Target, the CXXX repeat peptide modification system protein from Bacteria (possibly one domain of it): MHSEKVGMVTQEEKNRVMSLHERILGLEELLVSYGRQANIQEEKDELYERLVTDIGATKLKLQNWWDDMYCKYHWKSLEGCNWHIDFQTNEIFLDKNTP
Starting binder, a nanobody of 123 residues numbered sequentially along the chain: QVQLQESGGGLVQAGGSLRLSCTTSGLPVILYDNSWFRQAPGEEREFVGAIEGVVGGTDYADSVKGRFTISRDNAKNTFYLQMNSLKTEDTAVYYCAANRDRLRPPRDYYEYWGQGTQVTVSS

Co-folded model of the target and the binder:
């Protein structure tokens, strides 16, 4: 399906979302590794629960970043489509939600 | 690459229950946002419910809320749709879906899809 460039963000804006992305990936990797060692069934473990909370908070910050960028730039939006970002080019693309 | 396989579909009488399973290959199921969709003949695909990766928050379509429950078994790399109090209008092909793409806004975008399993509810 078609992918349409609809805008760009600044380097600073991209660095922010890339940092959030890297943080959530790192936290998720740590959660999986810790869960295997401490048995994932021990959900009462304070450290495990703190990791879950940090992942949730980071996901909210990621959502807020997209909301802030939309409020700033007002990129083209179409029903049934979604944006994505290219970290190498700082470009924002619009393509169809599949399938 | 990630593959999803539904199972557990079949014929059930109205008022009955059925549990669908979706087994994933690859990374642990807890890392994905997981969802169920359904499609009846001649209709558009309809959201049924979802469970958020890691945190485990759930969301359901109004038409199934209180009757359907999504859960996970991390050891089996499987997530489930428990369907209770089934109605004839629940008849559809049910699809499981999964997403780990964090570089998109929080919208209904699912990168991976199963092939579907038929659920038929007879009166």

The target's site is mostly helical. V17, H21, I24, L25, E28, L31, V32, V52, I55, K59, L62, Q63 and W66 offer a largely greasy surface with a few charges. Beside it lie N82, W83 and H84 on a strand, the acidic D95, and F87 and P99 in loops.

In the starting model, binder residues P28 and L31 (CDR1) and V54 (CDR2) pack on the helices, while D33 and E52 form salt bridges with target K59. CDR3 supplies most of the rest: R102 and L103 reach H21, R104 pairs with D95, and P105 sits on W66, N82 and W83.

No binding has been measured here: structures are predicted, and each verdict on binding is computed from how a structure prediction model scores the interface.

### Candidate 1: P105T and Y109S

Taken on their own, the paired replacements P105T and Y109S appear to disfavor binding, by a large predicted margin, and the starting design stays the best design so far. Before the change, P105 packs on target W66, N82 and W83, and Y109 only grazes N82 and N97. Afterwards the model cannot place the interface with confidence. Both new side chains are small and polar, which probably suits the tryptophans poorly, though the pair cannot be separated.

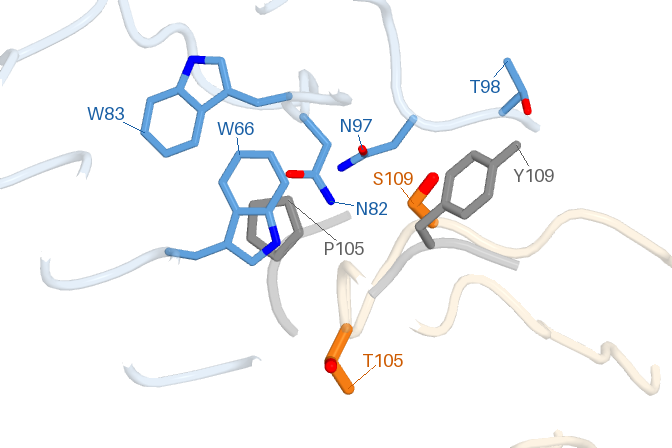
The replacements P105T and Y109S laid onto the earlier pose, with old side chains in gray, new ones in orange and target residues W66, N82, W83, N97 and T98 in blue. Here and below, any dashes link polar atoms that lie close in one sampled model; the text goes by what most predictions agree on, which may be fewer bonds.

### Candidate 2: P28R and R102H

Predicted effect on affinity, P28R with R102H: beneficial, by a clear margin, and both replacements carry forward. R28 still packs on target V32, though it sits near the like-charged R36. R102 gives up its packing on H21 and its salt bridge with E28; H102 packs on I24 and hydrogen-bonds to E28. The salt bridges from D33 and E52 to K59 also disappear. Removing R102's positive charge from near K59 may help, but the contacts do not fully explain the gain.

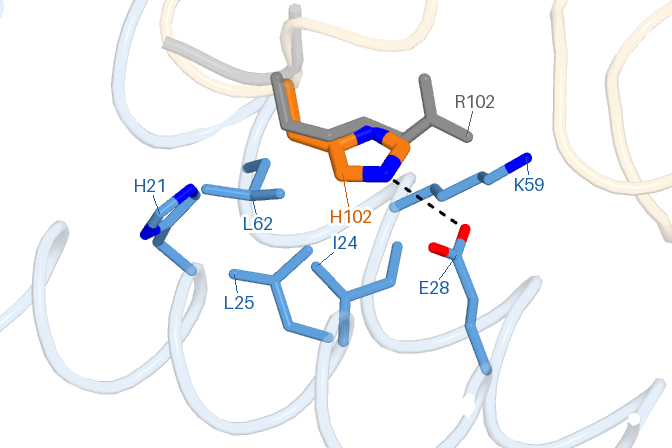
The replacement R102H near target residues H21, I24, L25, E28, K59 and L62.

### Candidate 3: V54M and V55N

Consider V54M and V55N in CDR2. Together they are predicted to hurt binding to the target badly, and the best design so far is unchanged. V54 packs on target L31, V52 and I55, while V55 makes only slight contact with V52 and G56. With both replaced, no reliable placement emerges. Asparagine is a polar choice beside a greasy patch, which may contribute; the role of methionine stays unresolved.

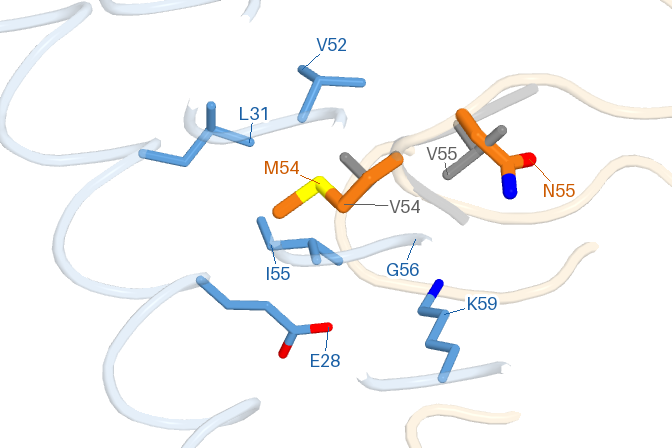
The replacements V54M and V55N laid onto the earlier pose, near target residues E28, L31, V52, I55, G56 and K59.

### Candidate 4: G53W and Y109L

The model says G53W with Y109L weakens the interface with the target severely, so neither is kept. G53 hydrogen-bonds to target K59 through its backbone, and Y109 packs on N82. The new interface cannot be modelled with confidence. Tryptophan is far bulkier than glycine and may crowd this close approach, but Y109L could share the blame.

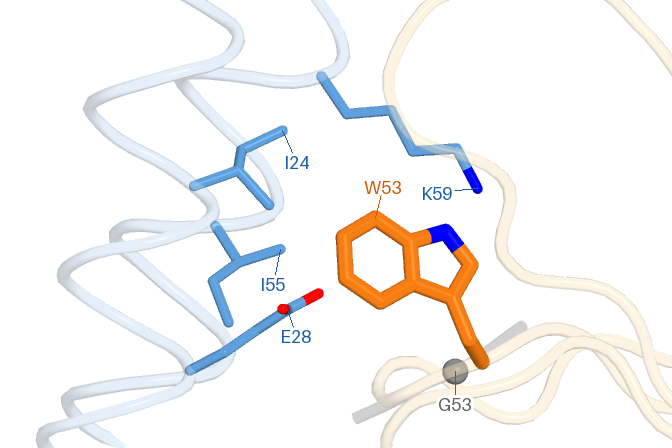
The replacement G53W near target residues I24, E28, I55 and K59.

### Candidate 5: G53N and L103E

G53N with L103E — predicted call: much worse, and the best design so far stands. The backbone of G53 again starts out bonded to target K59, and L103 packs on H21 and F87. The prediction loses a dependable pose once both change. Putting a charged glutamate where leucine meets the aromatic F87 is a likely problem, although the asparagine is not tested separately.

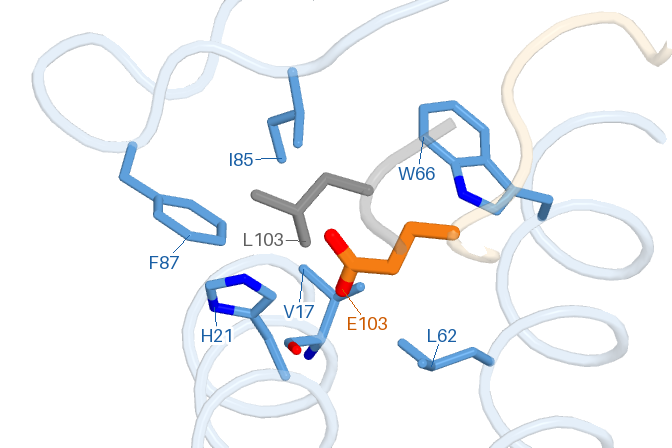
The replacement L103E laid onto the earlier pose, near target residues V17, H21, L62, W66, I85 and F87.

### Candidate 6: E52Y and R104T

Taken on their own, E52Y and R104T appear to disfavor binding, with a large predicted loss, and are dropped. E52 is only a marginal neighbor of target K59, whereas R104 holds a salt bridge with D95. The resulting interface is too uncertain to read. Threonine is short and uncharged, so it cannot replace that salt bridge; this is a plausible cause, not an isolated one.

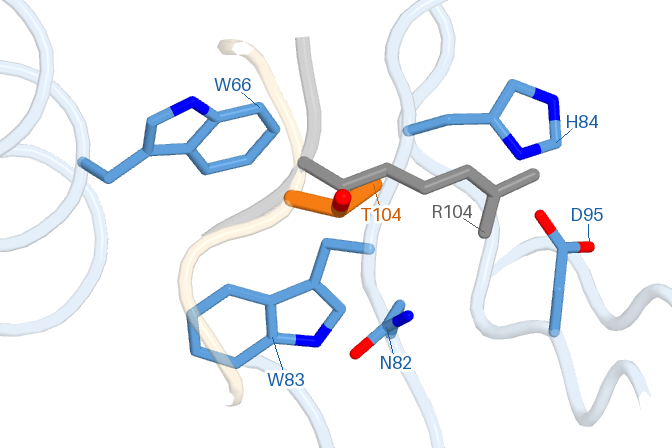
The replacement R104T near target residues W66, N82, W83, H84 and D95.

### Candidate 7: R100Y and P106Y

Predicted effect on affinity, R100Y with P106Y: strongly detrimental, leaving the best design so far in place. R100 forms a salt bridge with target E28, and P106 packs on Q63. Neither contact can be followed into the new model, whose pose is unreliable. Tyrosine lacks arginine's positive charge and so cannot keep the pairing with E28, which may matter here.

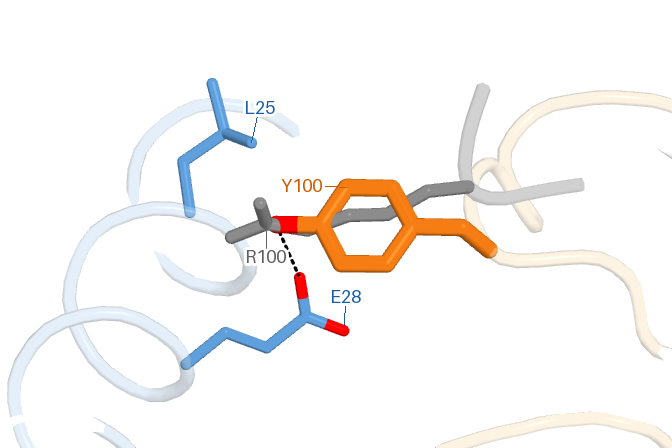
The replacement R100Y near target residues L25 and E28.

### Candidate 8: R104Q and P106S

Next come R104Q and P106S, which together are predicted to hurt binding to the target. The loss is plain rather than extreme, and neither is adopted. Q104 hydrogen-bonds to target N82 and packs on H84, but the salt bridge to D95 is gone. S106 packs on N82 instead of Q63. Glutamine is polar but uncharged, so the missing charge pairing is a reasonable explanation.

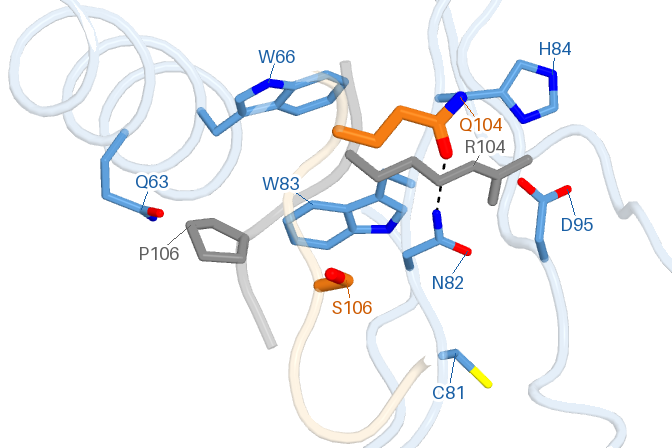
The replacements R104Q and P106S near target residues Q63, W66, C81, N82, W83, H84 and D95.

### Candidate 9: R104E and P105I

The model says R104E with P105I weakens the interface with the target drastically, and the best design so far remains as it was. R104 starts in its salt bridge with D95, next to P105 on W66 and W83. No trustworthy arrangement follows. Glutamate reverses the charge facing an acidic residue, so repulsion is likely; the effect of isoleucine is hidden behind it.

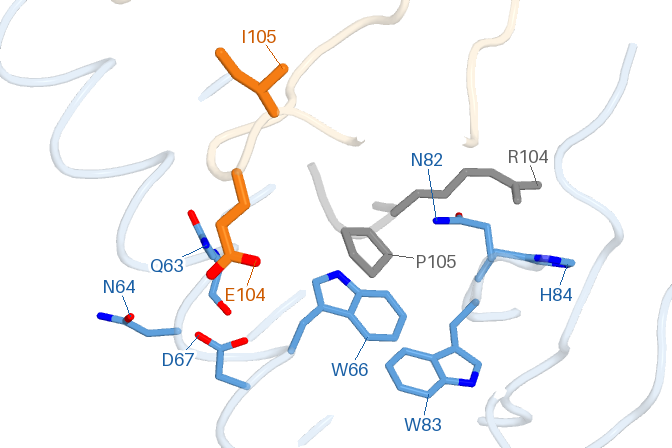
The replacements R104E and P105I laid onto the earlier pose, near target residues Q63, N64, W66, D67, N82, W83 and H84.

### Candidate 10: G53Y and Y110L

G53Y with Y110L — predicted call: no real difference, so the best design so far is retained. Y53 trades the backbone bond to target K59 for a hydrogen bond to E28 and packing on E28, I55 and K59. Residue 110 has little contact either way. The pose shifts: P105 gains H21 and R107 gains H84, while H102 loses I24 and E28, and R104 loses D95. Gains and losses may roughly cancel.

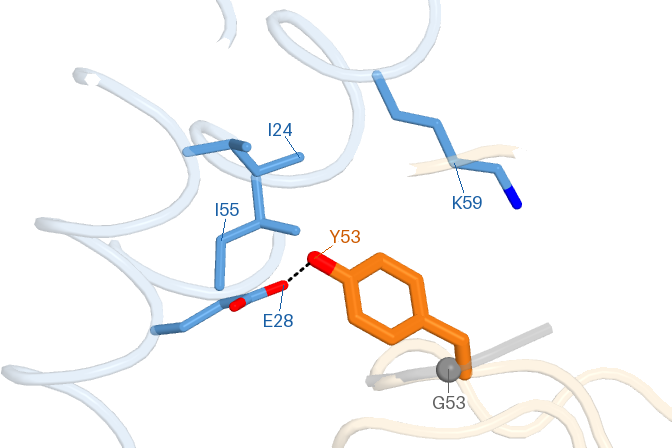
The replacement G53Y near target residues I24, E28, I55 and K59.

### Candidate 11: L31Y and P106L

Taken on their own, L31Y and P106L appear to disfavor binding, and the predicted drop is large; both are discarded. L31 packs on target E28 and V32, and P106 on Q63. The changed binder has no well-defined pose. Tyrosine is larger and more polar than leucine, which may fit less well against V32, but P106L is an equally untested suspect.

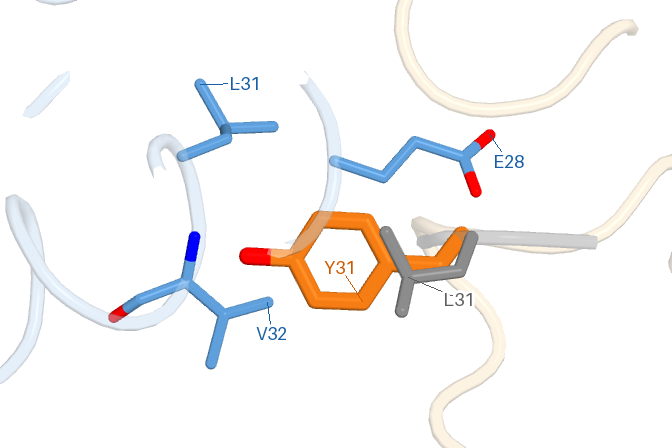
The replacement L31Y laid onto the earlier pose, near target residues E28, L31 and V32.

### Candidate 12: N34L and P105G

Predicted effect on affinity, N34L with P105G: beneficial, by a large margin, and both carry forward into a new best design so far. P105 gives up its packing on target W66 and W83, and G105 instead forms a backbone-to-backbone hydrogen bond with W83. H102 gains packing on K59 and L62 but loses its bond to E28, and P106 leaves Q63. Glycine's small size may allow the closer backbone approach. Residue 34 touches nothing on the target before or after, so its share is unknown.

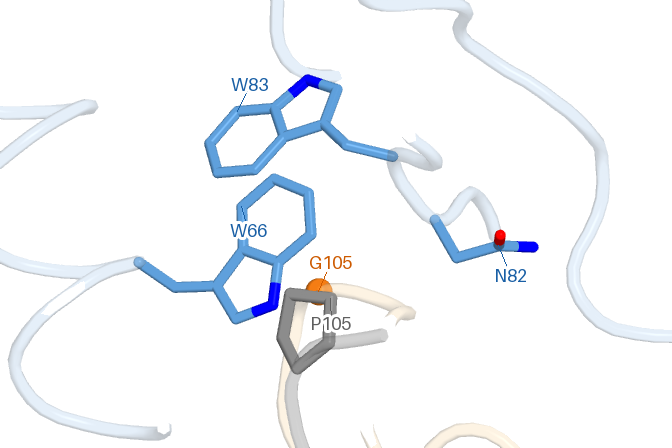
The replacement P105G near target residues W66, N82 and W83.

### Candidate 13: R104W and R107S

Now for R104W and R107S, a pair predicted to hurt binding to the target heavily; the best design so far holds. R104 bonds to target N82, packs on H84 and pairs with D95, while R107 packs on Q63. The model offers no firm placement for the replacements. Tryptophan is large and aromatic but uncharged, so it cannot restore the link to D95, a probable part of the loss.

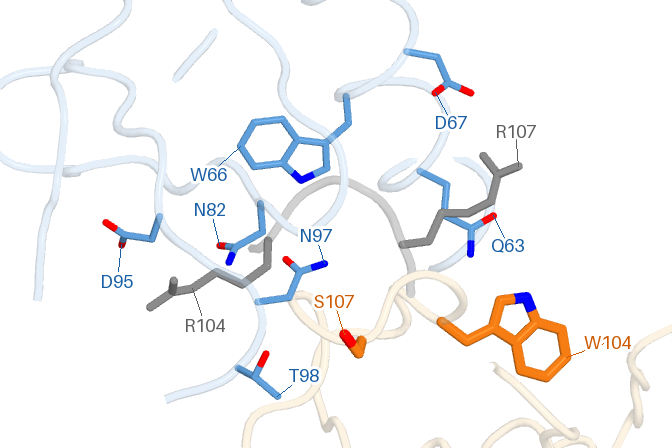
The replacements R104W and R107S laid onto the earlier pose, near target residues Q63, W66, D67, N82, D95, N97 and T98.

### Candidate 14: L103N and R104Y

The model says L103N with R104Y weakens the interface with the target, a plain loss, and neither is kept. N103 hydrogen-bonds to H21 and still packs on F87. Y104 packs on N82, W83, H84 and D95, hydrogen-bonds to D95, and bonds to W66 through its backbone. H102 regains its bond to E28 but leaves K59. Contacts are plentiful, so their number does not explain the result; the lost charge pairing with D95 may.

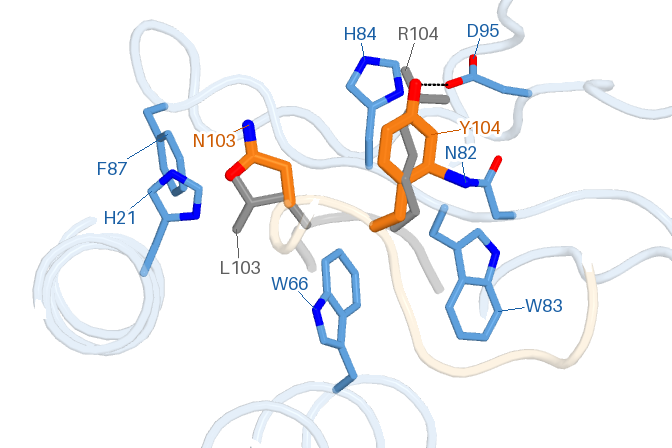
The replacements L103N and R104Y near target residues H21, W66, N82, W83, H84, F87 and D95.

### Candidate 15: V54P and R107L

V54P with R107L — predicted call: far worse, and the best design so far does not change. P54 keeps target L31 and I55 but loses V52. L107 gives up Q63 for a glancing contact with N82. D33 and E52 regain salt bridges with K59, yet these do not rescue the prediction. The reduced packing may contribute, though it seems modest beside so large a drop.

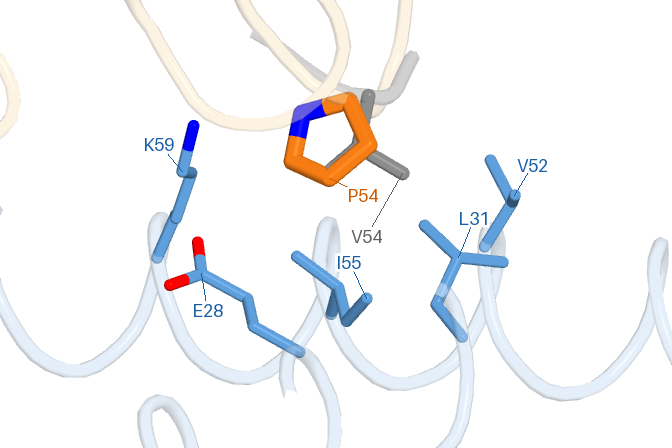
The replacement V54P near target residues E28, L31, V52, I55 and K59.

### Candidate 16: R104Y and Y110L

Taken on their own, R104Y and Y110L appear to disfavor binding, again with a large predicted loss, and both are set aside. Y104 keeps only its packing on target H84, without the hydrogen bond to N82 or the salt bridge with D95. H102 also drops K59 and L62. Residue 110 has no steady contact in either model, so the uncharged tyrosine is the likelier cause, though not a proven one.

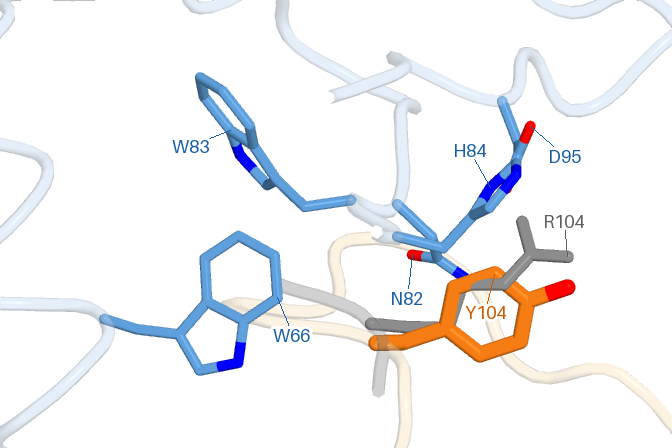
The replacement R104Y near target residues W66, N82, W83, H84 and D95.

### Overall best design

The best design overall is the one reached with N34L and P105G, which also carries P28R and R102H. It is predicted to bind far better than the start, with moderate confidence in its interface.

Final binder: QVQLQESGGGLVQAGGSLRLSCTTSGLRVILYDLSWFRQAPGEEREFVGAIEGVVGGTDYADSVKGRFTISRDNAKNTFYLQMNSLKTEDTAVYYCAANRDHLRGPRDYYEYWGQGTQVTVSS

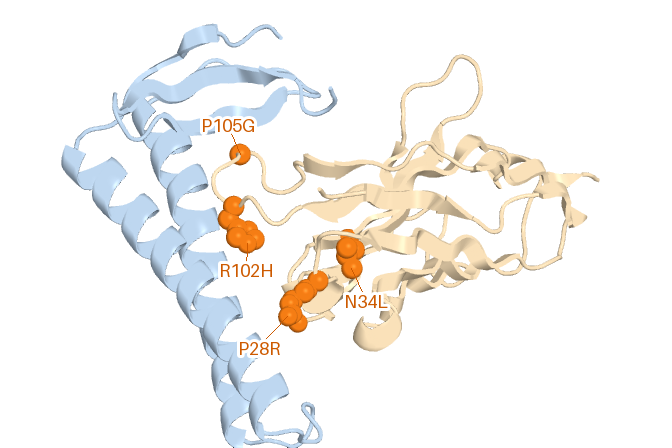
The whole final complex, with the target in pale blue, the binder in pale orange and the side chains that differ from the start as orange spheres.

### What this target wants from a binder

The predictions favor a CDR3 that carries most of the interface. Position 104 is the clearest case: arginine bonds to target N82, packs on H84 and pairs with D95, and threonine, glutamine, glutamate, tryptophan and tyrosine all score worse, though always alongside another replacement. A long, positively charged side chain is the safest choice there.

Position 105 favors glycine, whose backbone meets W83, over proline; threonine and isoleucine fare badly. The credit is shared with N34L. Histidine at 102 and arginine at 28 are favored as a pair. Position 103 appears to want a greasy side chain against H21 and F87, and polar or acidic substitutes sit in losing pairs. Arginine at 100, facing E28, and at 107, near Q63, is best left alone, as are P106 and Y109, although none of these is tested singly.

On the helices, L31 and V54 supply greasy packing that the predictions favor keeping. G53 is less strict: tryptophan and asparagine appear in losing pairs, but tyrosine is tolerated alongside Y110L. Above all, the predictions advise against removing the positive charge opposite D95, and against judging a design by its number of contacts alone.